# Substitutions in a minibinder against a HicB family protein

The target was a HicB family protein from Variovorax.

Target sequence: MRHSQKHRGKTIVVHARHREHRHGYAWTYSVEELPAIAGCGITGDDPGAREIALRQAMCAARRAIDQLDEARIPPGGGTPGLAMG

Starting minibinder: SRRERIIRKLRRLKRRLQRARTMGVPEEPLEVMISMADDLVEELSNGNIPGAIEAAERARRVLRSMRREYSNPILQRLISAFLEIVAEVEAL

The two are predicted to dock like this:
């Protein structure tokens, strides 16, 4: 299940898939404009676990973008700190 | 066919991931990797090559994040194996 949303000018894409044998959901997020920003998680099998997984993925992605903006170098500044290839 | 060979590799990797559940490997990345392998098999089995390539690119981003986050050596080898398969999908 794919879902996307804009946040602070960035495009968040989230995915959730039900795990076999009622183990809940596995989720991922990524940010199209920021290839190094991605994450994952799992949920239990409670009622509404799919919606919970999508919300968790979206919240994690928003948090990652917010943390980057808080540590952001002023406009016009690029940093090679994580540019390893 | 290349598609069928990739599906077999993904199914074999899934079995390795499942076996790793009892080897002290962190649960979260294992279960996410199983889920991503299932996504790729589904897209490839349906003949949806563009969808498979998109799923592979997403998997690559997540796998690289896992590689940075976790130090477990069994998990690192599984991530590397998965990334090789992802490259094969992206080359379709």
């Amino acid at each position: 299940m794919r879902h996307s949303q804009k946040h602070r000018g960035k495009t968040i894409v989230v995915h959730a898939r039900h795990r076999e044998h009622r183990h809940g959901y596995a989720w991922t997020y990524s940010v199209e404009e920021l290839p190094a920003i991605a994450g994952c998680g799992i949920t239990g099998d409670d009622p509404g676990a799919r919606e919970i997984a999508l919300r968790q993925a979206m919240c994690a992605a928003r948090r990652a973008i917010d943390q980057l903006d808080e540590a952001r170098i002023p406009p016009g500044g690029g940093t090679p700190g994580l540019a390893m290839g | 066919s290349r598609r069928e060979r990739i599906i077999r590799k993904l199914r074999r990797l899934k079995r390795r991931l499942q076996r790793a559940r009892t080897m002290g490997v962190p649960e979260e990345p294992l279960e996410v990797m199983i889920s991503m392998a299932d996504d790729l098999v589904e897209e490839l089995s349906n003949g949806n090559i563009p969808g498979a390539i998109e799923a592979a690119e997403r998997a690559r981003r997540v796998l690289r994040s896992m590689r940075r986050e976790y130090s477990n050596p069994i998990l690192q080898r599984l991530i590397s194996a998965f990334l090789e398969i992802v490259a094969e999908v992206e080359a379709l």

All structures and binding effects described here were predicted by computation, not measured in a laboratory.

## Candidate 1: E28N and V62Q

In the starting binder, Glu28 on helix 2 lay against target Gly41, and Val62 on helix 3 against target Thr28 and Cys40. With both replaced, the candidate was expected to be a much weaker binder and was dropped. It could not be placed reliably on the target. A polar amide may have suited the strand surface less well than valine's compact hydrocarbon.

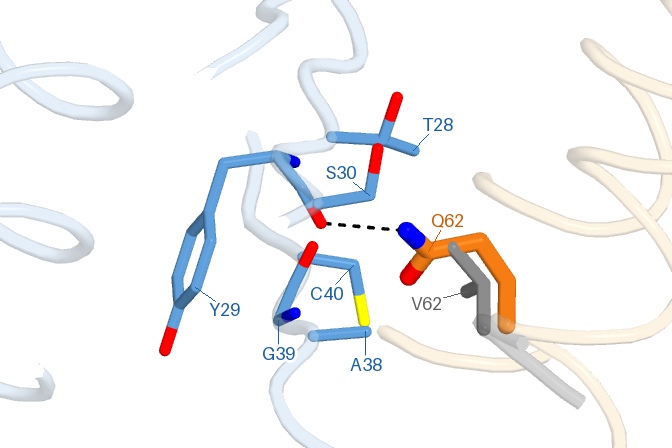
V62Q near target Thr28 and Cys40, with the old side chain gray, the new one orange and target residues blue. The close-ups each come from a single predicted structure, whose polar contacts are dashed; only those that persist from model to model count as bonds in the text.

## Candidate 2: E31W and R68Q

Binder Glu31, on helix 2, formed a salt bridge with target Arg19, while Arg68, on helix 3, hydrogen-bonded to the backbone of target Ala36. The expectation was a far weaker binder, so the starting design stayed. The binding geometry was uncertain, but tryptophan could not have supplied the negative charge, and glutamine had less reach than arginine.

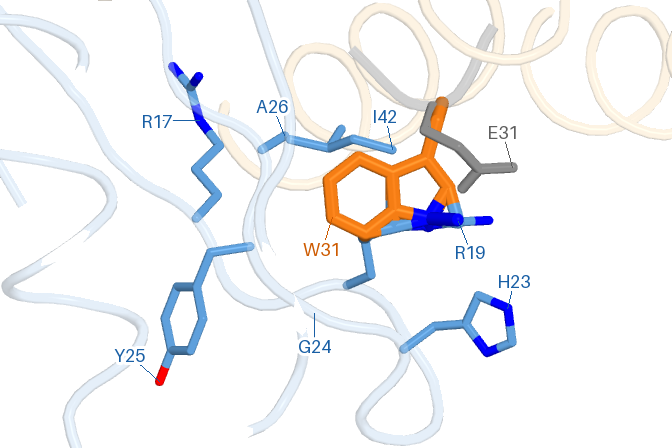
E31W near target Arg17, Arg19 and Tyr25.

## Candidate 3: V62Q and S65Q

Both substitutions fell on helix 3, where Val62 touched target Thr28 and Cys40, and Ser65 hydrogen-bonded to the backbone of target Ala38. This candidate was expected to be a much weaker binder and was set aside. No dependable arrangement emerged. Its sharing V62Q with candidate 1 cast suspicion on that substitution without isolating it.

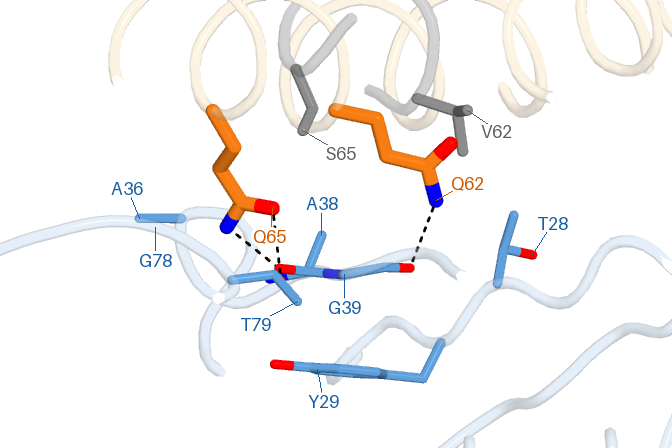
V62Q and S65Q near target Thr28, Ala38 and Gly39.

## Candidate 4: E28M and R61A

Binder Glu28 rested on target Gly41. Arg61, on helix 3, touched target Pro35 and hydrogen-bonded to the backbone of target Val31. The candidate was expected to bind about as well as the starting design, which was retained. Met28 spread across target Cys40, Gly41 and Ile42, whereas Ala61 only grazed target Pro35 and Ala38. A nonpolar gain may have offset a lost hydrogen bond, or neither mattered much.

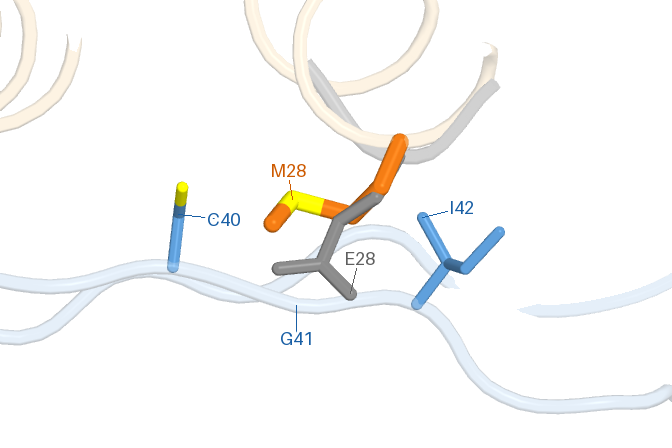
E28M beside target Cys40, Gly41 and Ile42.

## Candidate 5: R58Q and S65F

On helix 3, Arg58 hydrogen-bonded to target His15 but sat close to the likewise positive target Arg2. Binder Ser65 bonded to the backbone of target Ala38. The result was expected to be a stronger binder and became the best design so far.

Gln58 hydrogen-bonded to target Thr28, Ser30 and the Val13 backbone, and Phe65 lay over target Ala38 and Gly39. Binder Asp39 gained a bond to target His15, and Arg61 reached target Ser30 and the Glu32 backbone, although binder Glu27 left target Ile42 and Val62 left target Cys40. Relief of charge repulsion and a flat ring covering small residues were both plausible benefits, and their shares could not be separated.

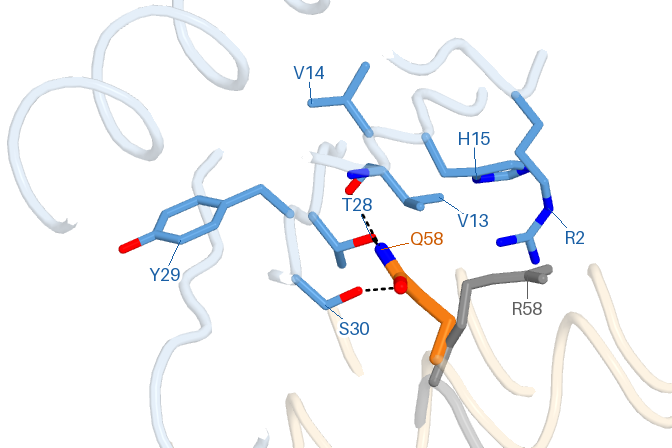
R58Q among target Arg2, Val13, His15, Thr28 and Ser30.

## Candidate 6: D38R and E42L

In helix 2 of the new best design, Asp38 touched target Arg17 and Glu42 formed a salt bridge with it. Replacing both gave what was expected to be a weaker binder, and neither substitution was kept. Arg38 bonded to the backbone of target His18 and touched target Glu20, but Leu42 found no lasting partner. Removing acids and adding a positive charge beside an arginine probably outweighed the new contacts.

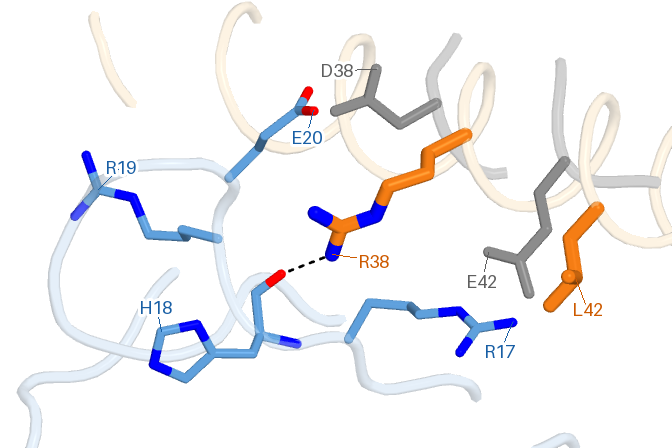
D38R and E42L near target Arg17, His18 and Glu20.

## Candidate 7: E54G and V62G

Binder Glu54 only brushed target Arg2, and Val62 sat against target Thr28. With glycine at both helix 3 positions, the candidate was expected to be a far weaker binder and was discarded. Its position on the target was unresolved. The glycines removed the valine's contact surface and may also have loosened the helix.

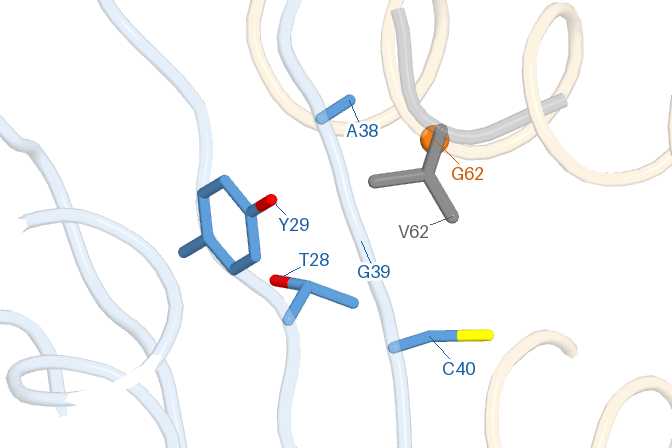
V62G near target Thr28, Gly39 and Cys40.

## Candidate 8: D38G and R61S

Binder Asp38 lay against target Arg17. Binder Arg61 touched target Ser30, Glu32 and Pro35 and bonded to the backbone of target Val31 and Glu32. This pair was expected to make a stronger binder, and it joined R58Q and S65F in the best design so far.

The Gly38 backbone hydrogen-bonded to target Arg17, and Ser61 to the backbone of target Pro35. On helix 1, Lys14 settled against target Glu20, Gln18 bonded to it, and Arg21 bonded to its backbone. Binder Asp39 gave up its bonds to target His15 and Arg17. Smaller side chains may have let the binder seat closer to the Glu20 loop, though neither substitution was tested alone.

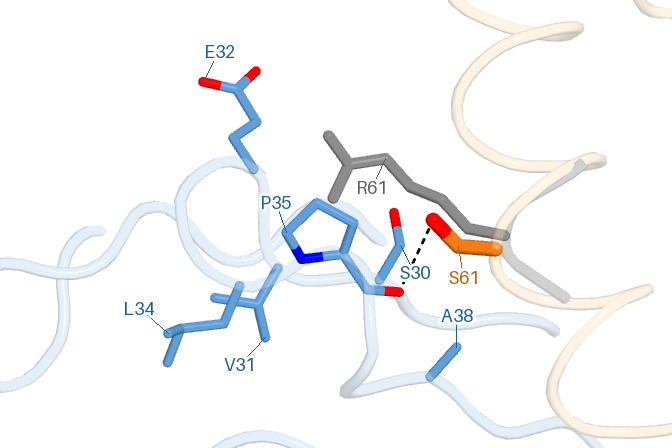
R61S near target Ser30, Glu32 and Pro35.

## Candidate 9: Q18H and E42A

Binder Gln18 hydrogen-bonded to target Glu20, and binder Glu42 paired with target Arg17. A much weaker binder was expected from these substitutions, leaving candidate 8 in place. His18 still bonded to Glu20, but Ala42 made no steady contact. The binder also lost Lys14's close fit to target Glu20, Gly38's bond to target Arg17 and Asp39's salt bridge with target Arg2. As in candidate 6, losing the acid at position 42 was a likely contributor.

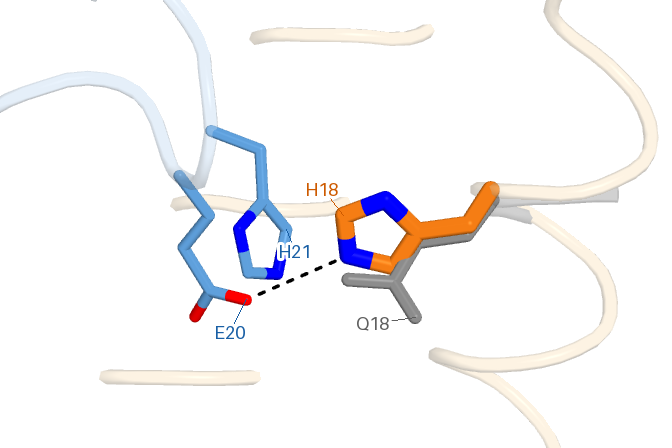
Q18H beside target Glu20 and His21.

## Candidate 10: Q18N and F65L

Binder Gln18 reached target Glu20, while Phe65 covered target Ala38 and Gly39. Although both substitutions preserved chemical class, the candidate was expected to be a far weaker binder and was not kept. No trustworthy complex was obtained. Asparagine may have been too short for the hydrogen bond, and leucine lacked the ring's broad, flat face.

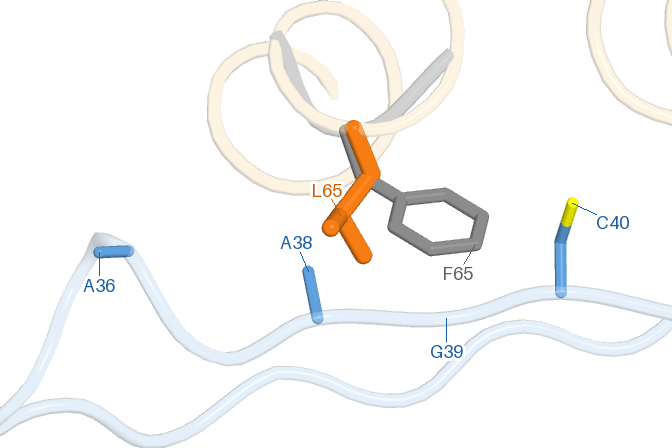
F65L near target Ala38 and Gly39, with the variant overlaid on the earlier design's pose.

## Candidate 11: E31Y and A55I

Binder Glu31 formed a salt bridge with target Arg19, and Ala55, on helix 3, lay at the edge of target Arg2. The candidate was expected to be a much weaker binder and went no further. Its docking was uncertain. As in candidate 2, an aromatic ring may have been a poor exchange for the acid, though the bulkier Ile55 could also have interfered.

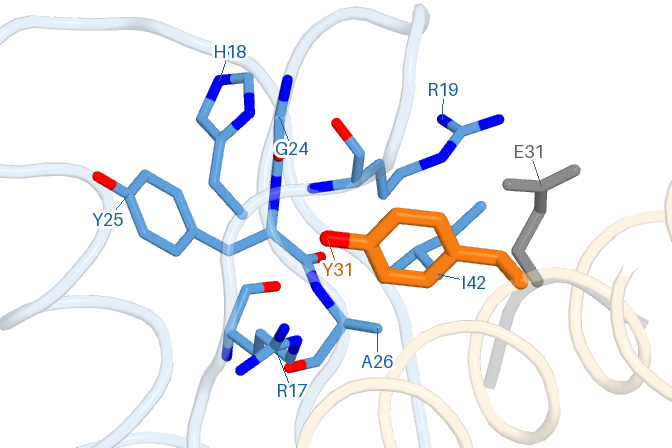
E31Y near target Arg17, Arg19 and Tyr25, with the variant overlaid on the earlier design's pose.

## Candidate 12: E27R and R68K

Glu27, on binder helix 2, also paired with target Arg19, and binder Arg68 bonded to the backbone of target Ala36. Candidate 8 stayed ahead, since this one was expected to be a far weaker binder. The model settled on no clear arrangement. Charge reversal probably turned attraction to Arg19 into repulsion, while lysine kept the charge at position 68 but not arginine's hydrogen-bonding geometry.

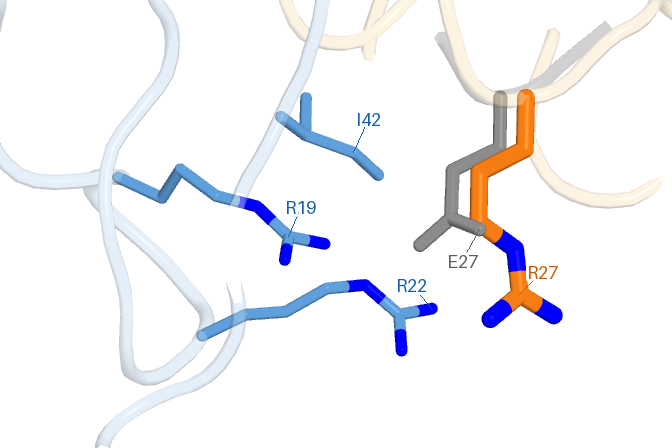
E27R near target Arg19, Arg22 and Ile42.

## Candidate 13: E27P and I34V

On helix 2, Glu27 formed its salt bridge with target Arg19, and Ile34 leaned on target Glu20. The outcome, an expected much weaker binder, left the best design so far unchanged. No reliable contacts could be assigned. Proline, like arginine before it, removed the acid and may also have disturbed the helix, while valine offered less surface than isoleucine.

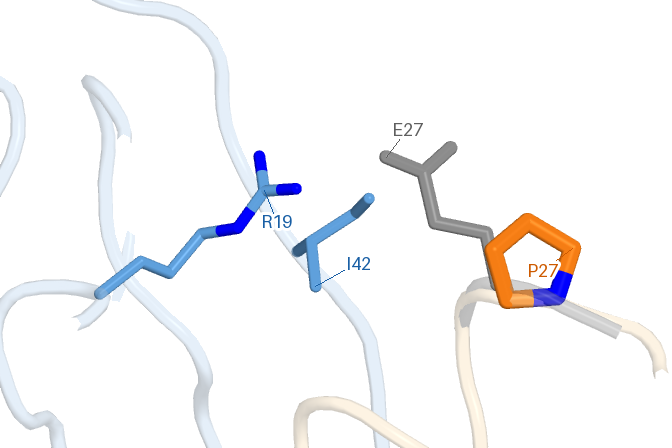
E27P near target Arg19 and Ile42.

## Candidate 14: S35H and A55G

Ser35, on binder helix 2, touched target Arg17, and binder Ala55 skimmed target Arg2. This candidate was expected to be a much weaker binder and was dropped. His35 still touched Arg17, while Gly55 had no persistent contact. Binder Asp39 regained its salt bridge with Arg17 and Gln58 bonded to target His15. However, binder Lys14 and Ile34 no longer lay against target Glu20, and Gly38 lost its backbone bond. The larger histidine may have prevented close seating.

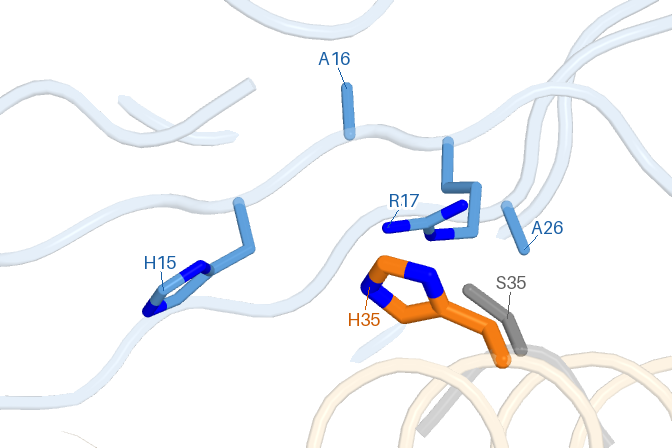
S35H near target His15, Arg17 and Ala26.

## Candidate 15: R21E and E54K

Binder Arg21 bonded to the backbone of target Glu20 and lay against target Arg22 despite their like charges. Binder Glu54 touched target Arg2. The double charge reversal was expected to yield a weaker binder and was not adopted. Glu21 did form a salt bridge with Arg22, but Lys54 had no stable partner, and binder Lys14, Gln18 and Ile34 each lost an interaction with Glu20. The new ion pair apparently did not repay those losses.

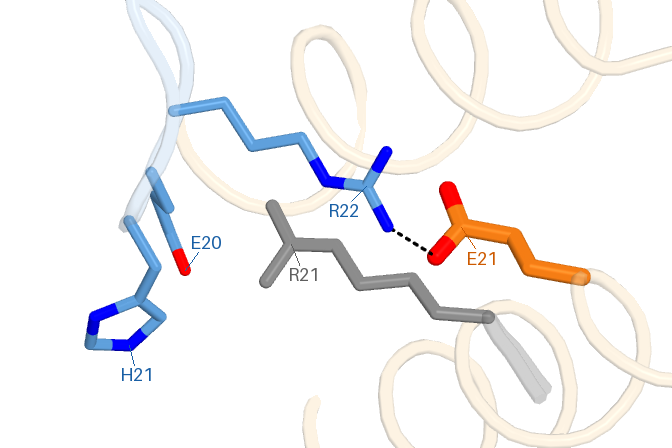
R21E beside target Glu20, His21 and Arg22.

## Candidate 16: R21K and Q58L

Binder Arg21 held the backbone of target Glu20, and Gln58 hydrogen-bonded to target Arg2, Thr28, Ser30 and the Val13 backbone. With lysine and leucine there, a far weaker binder was expected, so candidate 8 remained. The complex was too uncertain to inspect. Leucine's side chain could make none of those hydrogen bonds, a likely cost, although Lys21 may have contributed.

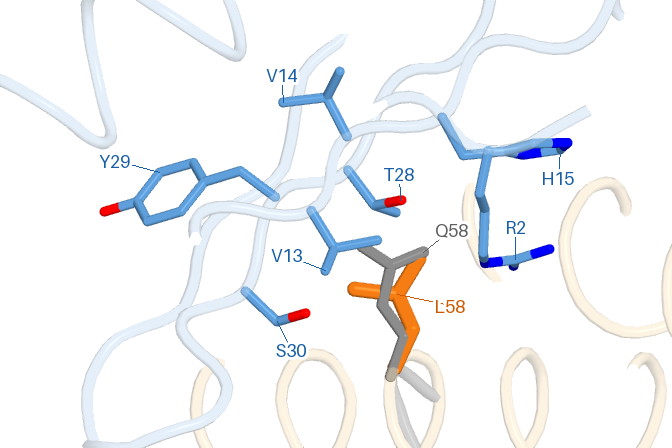
Q58L among target Arg2, Val13, Thr28 and Ser30, with the variant overlaid on the earlier design's pose.

## Candidate 17: D39E and Q58Y

Asp39, on binder helix 2, paired with target Arg2 and touched target His15, while Gln58 bonded to the polar groups nearby. The candidate was expected to be a much weaker binder and was not kept.

Glu39 preserved the salt bridge, and Tyr58 touched target Arg2, Val13, His15, Thr28 and Ser30, with hydrogen bonds to Thr28 and the His15 backbone. These contacts alone did not explain the decline. Binder Met36 left target Thr28, and Gly38 and Ser61 lost their hydrogen bonds, suggesting that the larger side chains shifted the binder.

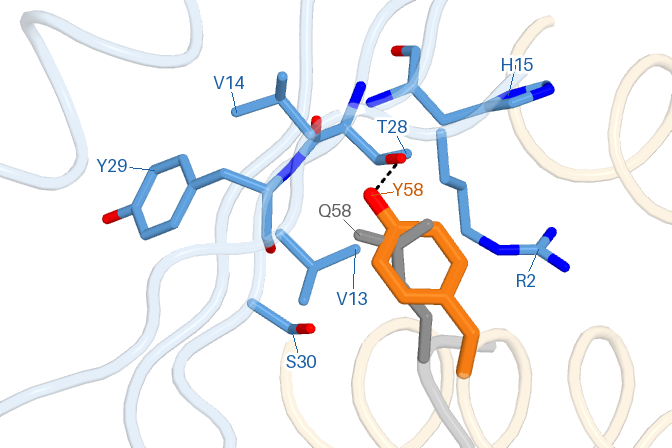
Q58Y among target Arg2, Val13, His15, Thr28 and Ser30.

## The final design

The best overall was candidate 8, carrying D38G, R58Q, R61S and S65F. It was expected to be a much stronger binder than the starting design, and its interface was modelled with confidence.

Final sequence: SRRERIIRKLRRLKRRLQRARTMGVPEEPLEVMISMAGDLVEELSNGNIPGAIEAAEQARSVLRFMRREYSNPILQRLISAFLEIVAEVEAL

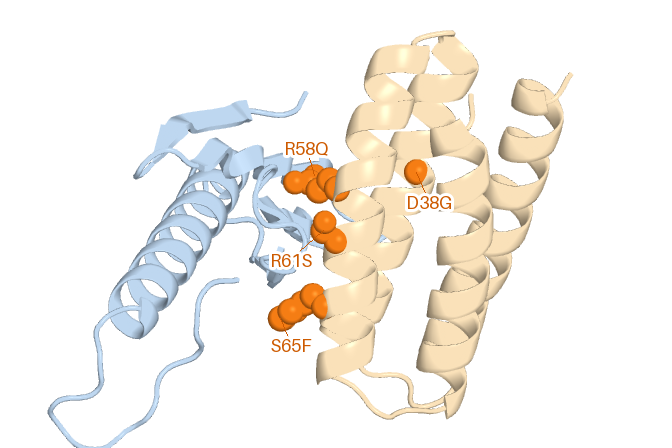
The whole final complex, with the target pale blue, the binder pale orange and side chains that differ from the start as orange spheres.

## What this target wanted from a binder

Because substitutions came in pairs, these preferences were inferences. Along helix 2, the predictions favored acids facing the target's arginines: binder Glu27 and Glu31 at Arg19, Glu42 at Arg17, and Asp39 at Arg2. They also favored small residues at binder positions 35 and 38, with Lys14, Gln18, Arg21 and Ile34 gathered around target Glu20.

On helix 3, they favored a neutral hydrogen-bonding glutamine at position 58, a compact valine at 62 against target Thr28, and phenylalanine at 65 over target Ala38 and Gly39. Ser61 and Arg68 supplied hydrogen bonds to the backbone of target Pro35 and Ala36, respectively.

The predictions disfavored removing or reversing the acids at binder positions 27, 31 and 42, placing glutamine or glycine at 62, and placing leucine or tyrosine at 58. New contacts brought no predicted benefit when they came at the cost of the close fit around target Arg17 and Glu20.